Substitutions in a nanobody against a response regulator receiver

The starting design is a nanobody, a single antibody domain with three variable loops, CDR1 to CDR3. It has no reliably predicted position on its target, a response regulator receiver from Chloroflexaceae. All structures and outcomes here are computed, and none is confirmed by experiment.

Target sequence: MADSDILLIEDSPSQALNFRLMLERAGYQVQVAPDGLTGWRTARTQLPRMILLDIDLPALDGFQVLSRLKRDQQTRNIPVVMLTHRDRIDSVQRALDLGANDYLFKDDVPYELLNVVSQILALSGQE

Starting nanobody: QVQLVESGGGLVQPGGSLRLSCVASGFTLDDSRVNWFRQAPGKEREFVAGVSFLTNILYYADSVKGRFTVSRDDAKNTVYLQMNSLKPEDTGVYYCKRTEAFSGEVLWGQGTQVTVSS

Backbone model:
């Protein structure tokens, strides 16, 4: 079993702390990467059970990170859920076309994140 | 005018079944995330079940897994919640919430009452 269940790639320290606490209270082990490049390197070395990936990242944006993860043999089977603000037009279709497993708007996180995480981890355990 | 309308609630004995409907008017649900929430008296609204955007991944709260089934009928512009093996703790007002895939725009229904009592 990996040292972390979830890799959270999020550049906002306050949002990262908020999401991490929510997930840790639910019993998940969470690692945070503050940018896309660090996130991609961490995914390759730690091989988390799943990734929560912010689209709006410095250096490599979230779509670039997603593309790299899904092209890399070591990481392409790690499920990815994208997170974004509502002001991103057409982002859902693009994320799913690049291989994301789901997509969640940040305003919905308080209501939906834990159920999304639980189901995604359950599905990845079956494969 | 755009709206979501829930229906199918009612009074039922423990162990019974109900099927709730969430019907969209004035827009299509095709690409939307649609979730069911419920609110028991004196409690906060909680997630029950839902269907993801485009991929049709189905999500269930632990308290309803194996008893409730969510489904979508795009031809009828409707999402259903089939509730089996109902328990008194399932009592509450059930709401559907739609989140639009491209804009993230949220719309709530008015709710339908479900009461489970012997």
């Amino acid at each position: 079993m990996a040292d972390s269940d979830i890799l959270l790639i999020e550049d906002s320290p306050s949002q990262a702390l908020n999401f991490r606490l929510m997930l840790e209270r639910a019993g998940y082990q969470v690692q945070v990467a503050p940018d896309g490049l660090t996130g991609w390197r961490t995914a390759r070395t730690q091989l988390p059970r799943m990734i929560l990936l912010d689209i709006d990242l410095p250096a490599l944006d979230g779509f670039q990170v997603l593309s790299r993860l899904k092209r890399d043999q070591q990481t392409r089977n790690i499920p990815v859920v994208m997170l974004t603000h509502r002001d991103r037009i057409d982002s859902v279709q693009r994320a799913l076309d690049l291989g994301a497993n789901d997509y969640l708007f940040k305003d919905d996180v308080p209501y939906e994140l834990l159920n999304v995480v639980s189901q995604i981890l359950a599905l990845s355990g079956q494969e | 005018q755009v709206q979501l309308v829930e229906s199918g609630g009612g009074l039922v004995q423990p162990g019974g079944s109900l099927r709730l409907s969430c019907v969209a008017s004035g827009f299509t649900l095709d690409d939307s995330r649609v979730n069911w929430f419920r609110q028991a008296p004196g409690k906060e609204r909680e997630f029950v079940a839902g269907v993801s955007f485009l991929t049709n991944i189905l999500y269930y709260a632990d308290s309803v897994k194996g008893r409730f089934t969510v489904s979508r009928d795009d031809a009828k512009n409707t999402v259903y919640l089939q509730m089996n093996s109902l328990k008194p703790e399932d009592t509450g007002v059930y709401y559907c919430k739609r989140t639009e895939a491209f804009s993230g725009e949220v719309l709530w229904g008015q709710g339908t009452q479900v009461t489970v009592s012997s």

Residues are numbered sequentially along each chain, without an antibody numbering scheme. Substitutions are always in the binder, and each variant is built on the best design so far and compared with it.

D31→N removes a negative charge from CDR1, at a residue with no known target partner. Relative to the starting design, it is predicted to weaken the association. The binder still has no dependable pose, so contacts cannot explain the loss.

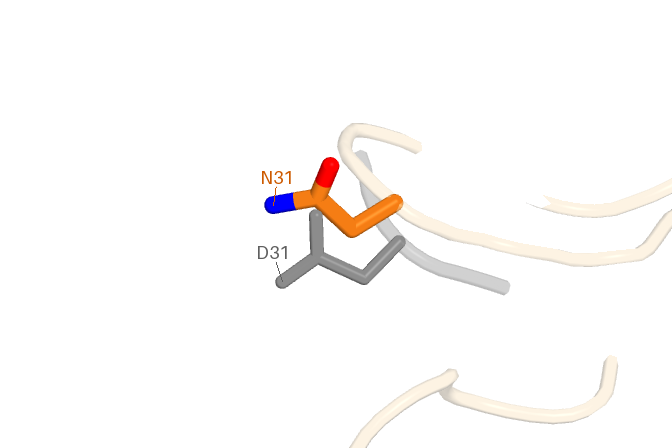
D31→N, with no target residue near enough to draw; close-ups show the old side chain in gray, the new one in orange and target residues in blue. Only one of the repeated predictions is pictured each time, with dashes for its possible hydrogen bonds; the description keeps to bonds found in a majority of the models.

T55→V/I57→L replaces a hydroxyl with a methyl and moves a side-chain branch in CDR2, where neither residue has established contacts. This variant is predicted to be less able to bind. Its placement stays uncertain, and the two effects cannot be separated.

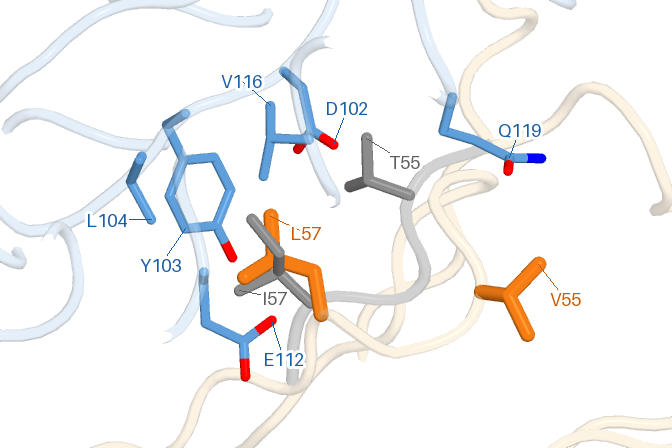
T55→V/I57→L near target D102, Y103 and Q119, with the old binder laid onto the new pose.

Y59→G strips an aromatic side chain, as yet without a defined partner, from CDR2. The modelled hold on the target loosens. No clear pose emerges, though glycine may cost both packing surface and backbone rigidity.

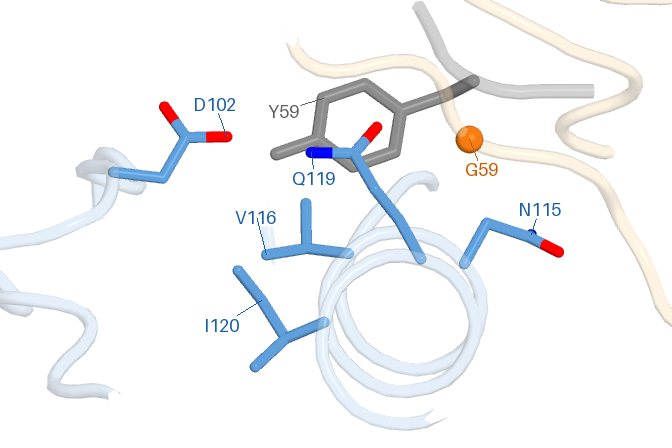
Y59→G near target D102, N115, V116 and Q119.

A101→R puts a long, positive side chain in CDR3, replacing an alanine with no assigned contacts. In the prediction, the binder appears to bind less tightly. The complex remains too uncertain to say whether size or charge is responsible.

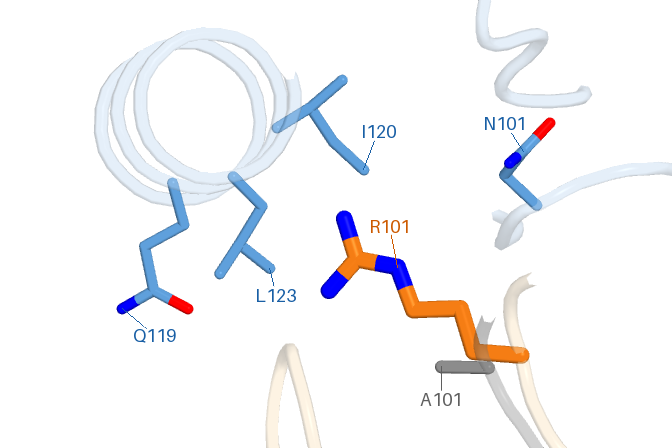
A101→R near target N101, Q119, I120 and L123, with the old binder laid onto the new pose.

R33→D reverses a charge in CDR1, again where no contacts can be assigned. The model estimates that this diminishes binding. The binder remains unplaced, so a need for positive charge here is only a possibility.

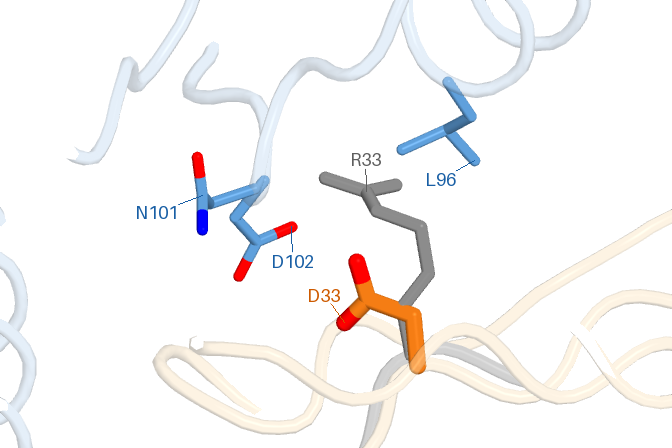
R33→D near target L96, N101 and D102, with the old binder laid onto the new pose.

S52→L exchanges a small polar CDR2 residue, with no known partner, for a larger hydrophobic one. Relative to the starting design, the predicted association weakens. There is no trustworthy pose to show why.

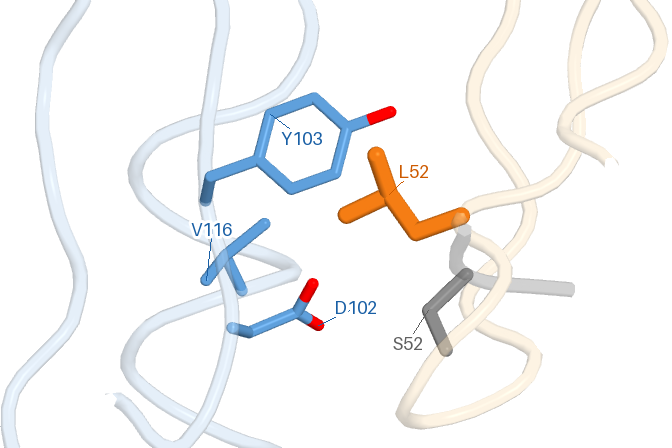
S52→L near target D102, Y103 and V116.

V106→T adds a hydroxyl in CDR3 while keeping the shape of the valine, which has no established contacts. This variant is predicted to be better able to bind. The binder now takes a defined position, with T106 hydrogen bonding to target R86 in a loop. Valine's side chain cannot make such a bond, which likely explains the gain. V106→T is carried forward.

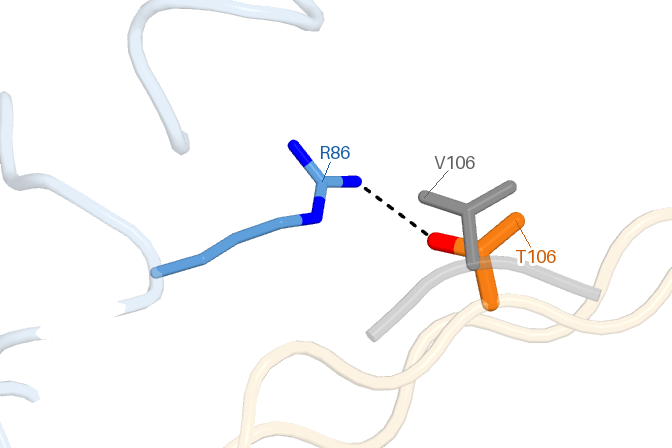
V106→T beside target R86.

L58→T shortens a CDR2 residue that only grazes target Q119 and makes it more polar. The computed hold loosens, and the pose becomes uncertain again. So faint a contact hardly explains this; the leucine may instead support the binder's own structure.

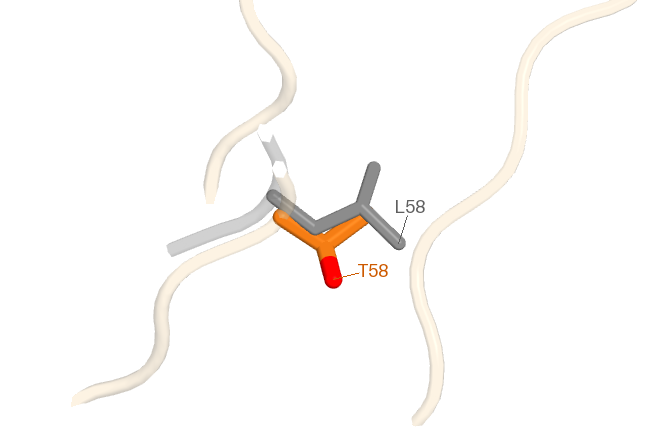
L58→T, with the variant laid onto the earlier pose and no target residue near enough to draw.

Y59→V replaces a tyrosine that now hydrogen bonds to target D102 and lies against target helix residues N115, V116 and Q119. The binder appears to bind much less tightly in the prediction, and loses its defined pose. Valine, like glycine before it, probably lacks the reach to cover the helix, and it has no hydroxyl for the aspartate.

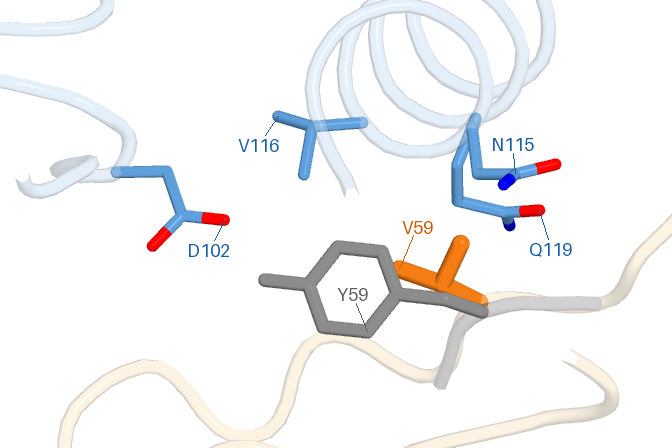
Y59→V beside target D102, N115, V116 and Q119.

T106→Y keeps a hydroxyl at the position bonded to target R86, but mounts it on a large ring. The model estimates greatly diminished binding, with no reliable placement. Taken with the valine result, this suggests that the site needs a hydroxyl close to the backbone.

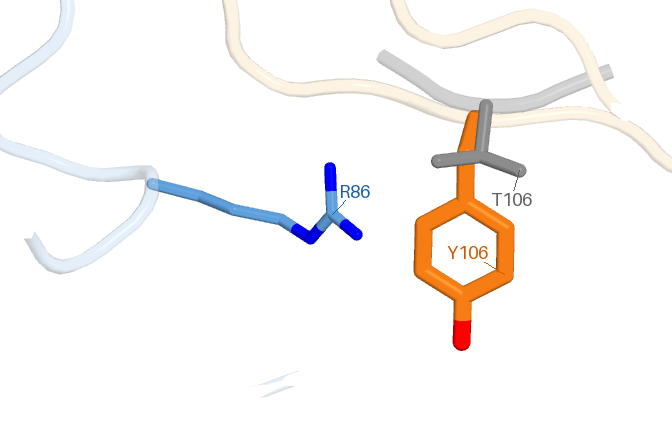
T106→Y beside target R86.

L58→T/E100→D shortens both the leucine that grazes target Q119 and a CDR3 glutamate that brushes target F105. Relative to the best design so far, the predicted association is far weaker, and the pose is lost. L58→T alone costs less, so E100→D may add to the damage, although these light contacts do not show how.

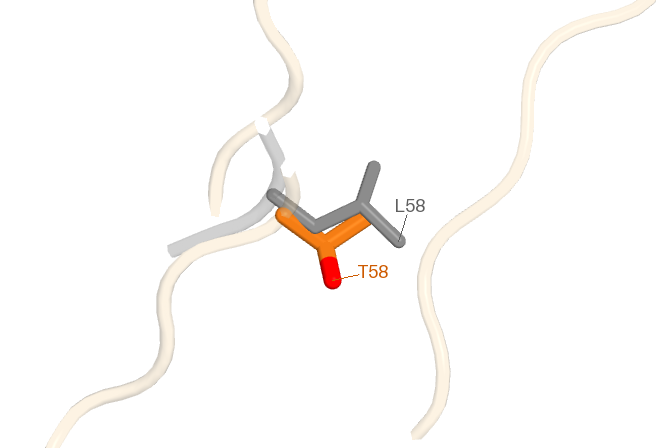
L58→T from this pair, laid onto the earlier pose, with no target residue near enough to draw.

S52→T/I57→D alters two CDR2 residues: S52 lightly touches target Y103, and I57 rests against target D102, Q119 and L123. The variant is predicted to be far less able to bind, and has no settled position. An aspartate at 57 would give up hydrophobic packing and face the like charge of target D102, a plausible cause, though S52→T may contribute.

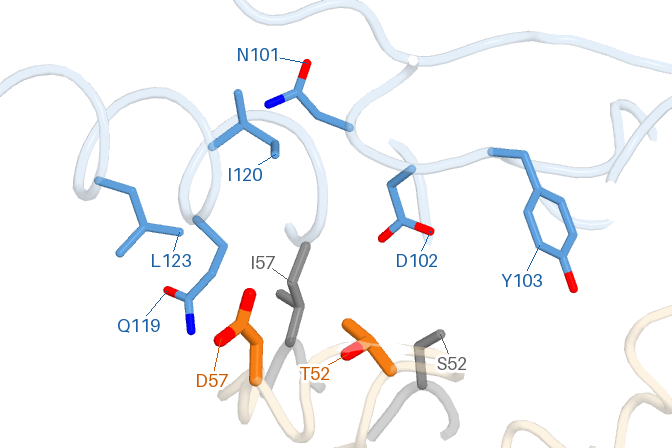
S52→T/I57→D beside target D102, Y103, Q119 and L123.

Y59→D puts a short acid in place of the tyrosine that links target D102 with N115, V116 and Q119. The modelled hold loosens sharply, and the pose is no longer dependable. Aspartate presumably fails as glycine and valine do, by lacking the ring and its hydroxyl, and target D102 may also repel it.

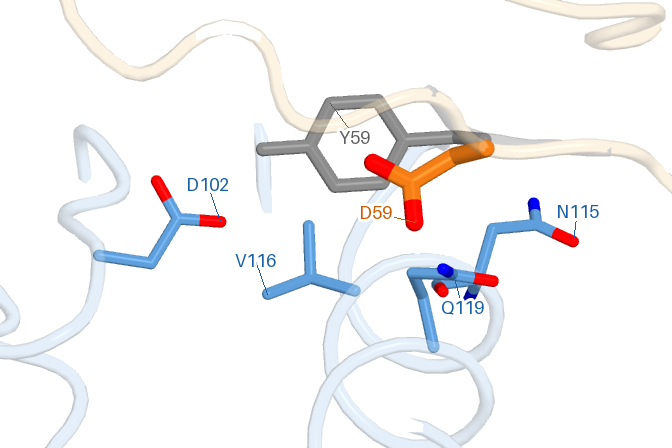
Y59→D beside target D102, N115, V116 and Q119, with the variant laid onto the earlier pose.

I57→L/S103→Q reshapes the residue resting on target D102, Q119 and L123, and lengthens a CDR3 serine that just reaches target R86. In the prediction, the binder appears to bind much more tightly. L57 keeps only the packing against target D102, and Q103 still merely skims target R86, so the contacts do not explain the gain. Neither substitution can be credited alone, and both are carried forward.

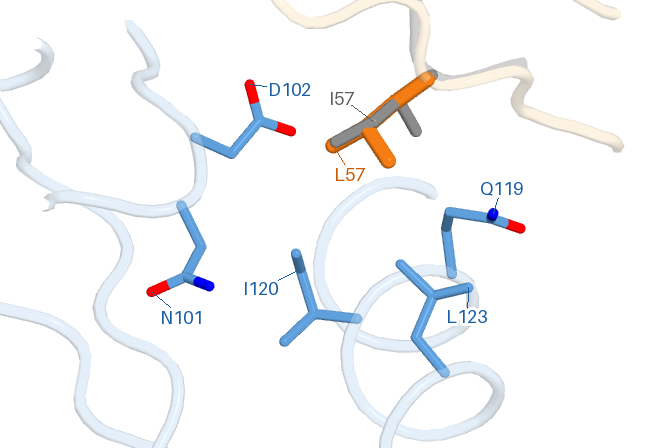
I57→L from this pair, beside target D102, Q119 and L123.

L57→H brings a polar ring to the position packed against target D102. The model estimates that binding is greatly diminished, and no clear pose remains. Along with the aspartate variant, this suggests that position 57 prefers an aliphatic side chain, even beside a charged target residue.

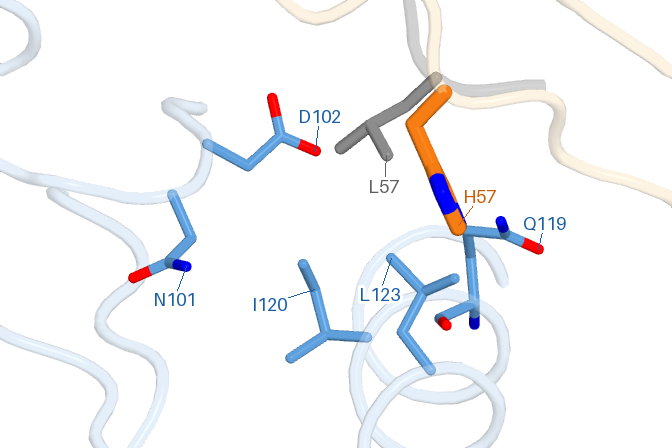
L57→H beside target D102, Q119 and L123, with the variant laid onto the earlier pose.

F102→R replaces a CDR3 phenylalanine that lies against Q93 on a target helix. Relative to the best design so far, it is predicted to strengthen the association. R102 packs against D90 in a target loop and forms a salt bridge with it, while their backbones share a hydrogen bond. Pairing with this acid probably offers more than the ring gained from a polar glutamine. F102→R is carried forward.

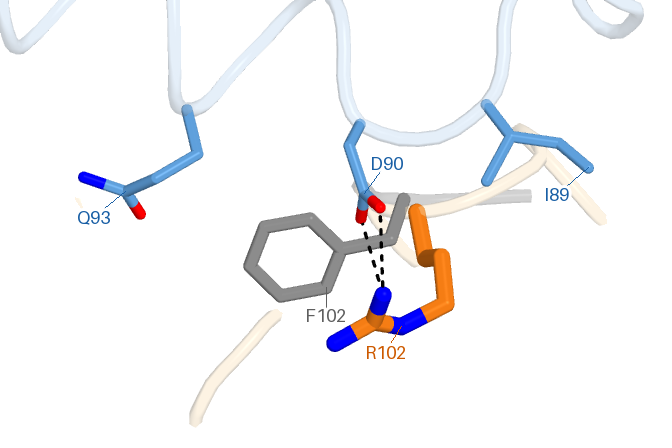
F102→R beside target I89, D90 and Q93.

T55→V/Q103→S removes the hydroxyl from a threonine packed against target L96 and Y103, and shortens the glutamine, which now rests on target I89. This variant is predicted to be far less able to bind. V55 keeps target L96 but loses Y103, S103 only brushes target R86, and binder Y59 no longer packs against target N115. Thinner packing in both loops is a likely cause. T55→V also belongs to an earlier unfavorable pair, but no variant isolates it.

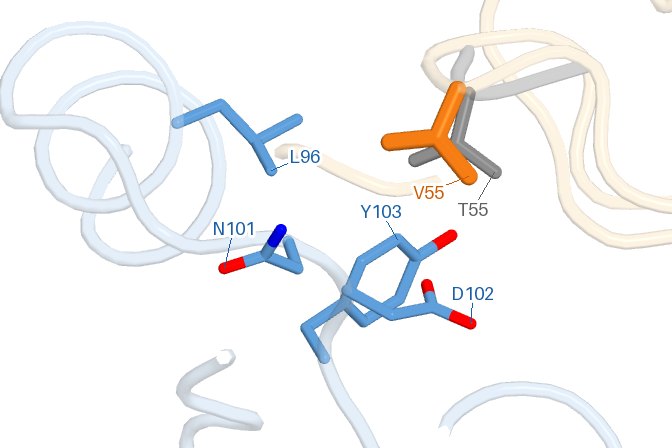
T55→V from this pair, beside target L96, D102 and Y103.

S52→N/T106→V enlarges the serine that lightly touches target Y103 and reverts the threonine bonded to target R86. The computed hold loosens greatly. N52 packs against and hydrogen bonds to target Y103, while V106 makes no lasting contact. Elsewhere, binder R33 gains packing on target E112, the backbones of binder E100 and A101 bond to target R86, and binder K97 no longer sits near that like charge. However, binder L54 loses target L96 and binder Y59 loses target N115. The new bonds apparently do not make up for the lost packing and hydroxyl, though the blame cannot be divided between the substitutions.

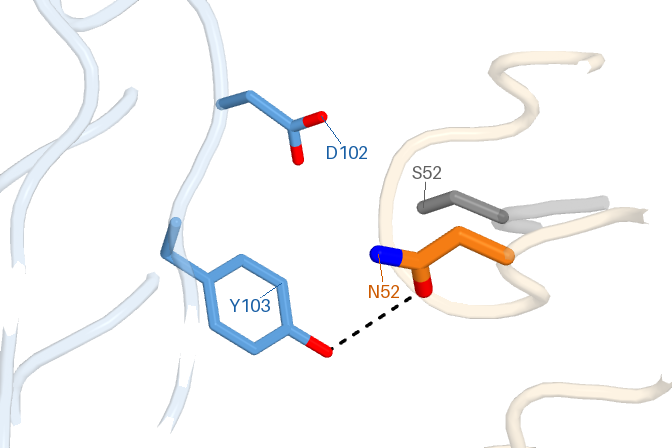
S52→N from this pair, beside target D102 and Y103.

The best design overall carries I57→L/F102→R/S103→Q/V106→T. It has a confidently modelled interface and is predicted to bind far better than the starting nanobody.

Final nanobody: QVQLVESGGGLVQPGGSLRLSCVASGFTLDDSRVNWFRQAPGKEREFVAGVSFLTNLLYYADSVKGRFTVSRDDAKNTVYLQMNSLKPEDTGVYYCKRTEARQGETLWGQGTQVTVSS

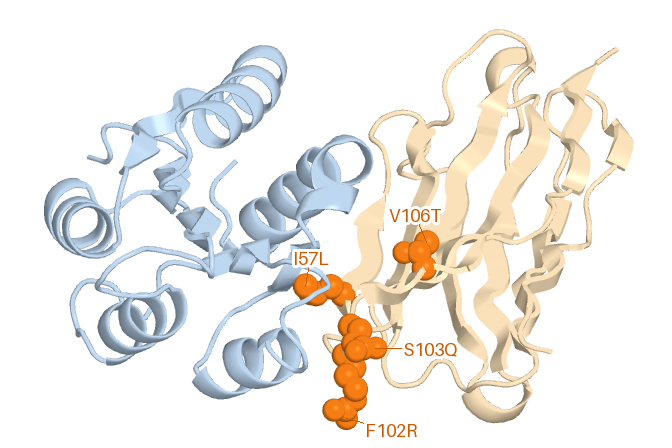
The final complex, with the target in pale blue, the binder in pale orange and the side chains that differ from the start as orange spheres.

The predictions favor a binder that meets the target's charged loop residues with well-fitted polar groups from CDR3: a compact hydroxyl at binder 106 for target R86, and an arginine at binder 102 for target D90. Between these positions, binder Q103 rests on target I89, and the backbone of binder G104 also bonds to target R86.

On the neighboring strand and helices, they favor tyrosine at binder 59, bonding to target D102 while covering N115, V116 and Q119, and an aliphatic residue at binder 57. Binder L54 and T55 cover target L96, and binder R33 pairs with target D102 and lies against Y103. In the model, binder K97 also pairs with target D108 and E112, and framework residues F37 and F47 pack against target E112 and N115, though these positions are untested.

The predictions argue against shrinking binder Y59, placing acids at binder 33, 57 or 59 near target D102, and putting histidine at 57, threonine at 58, arginine at 101 or a large ring at 106. They also lean toward keeping serine at binder 52, since every variant that enlarges it fares worse, even one that adds a hydrogen bond.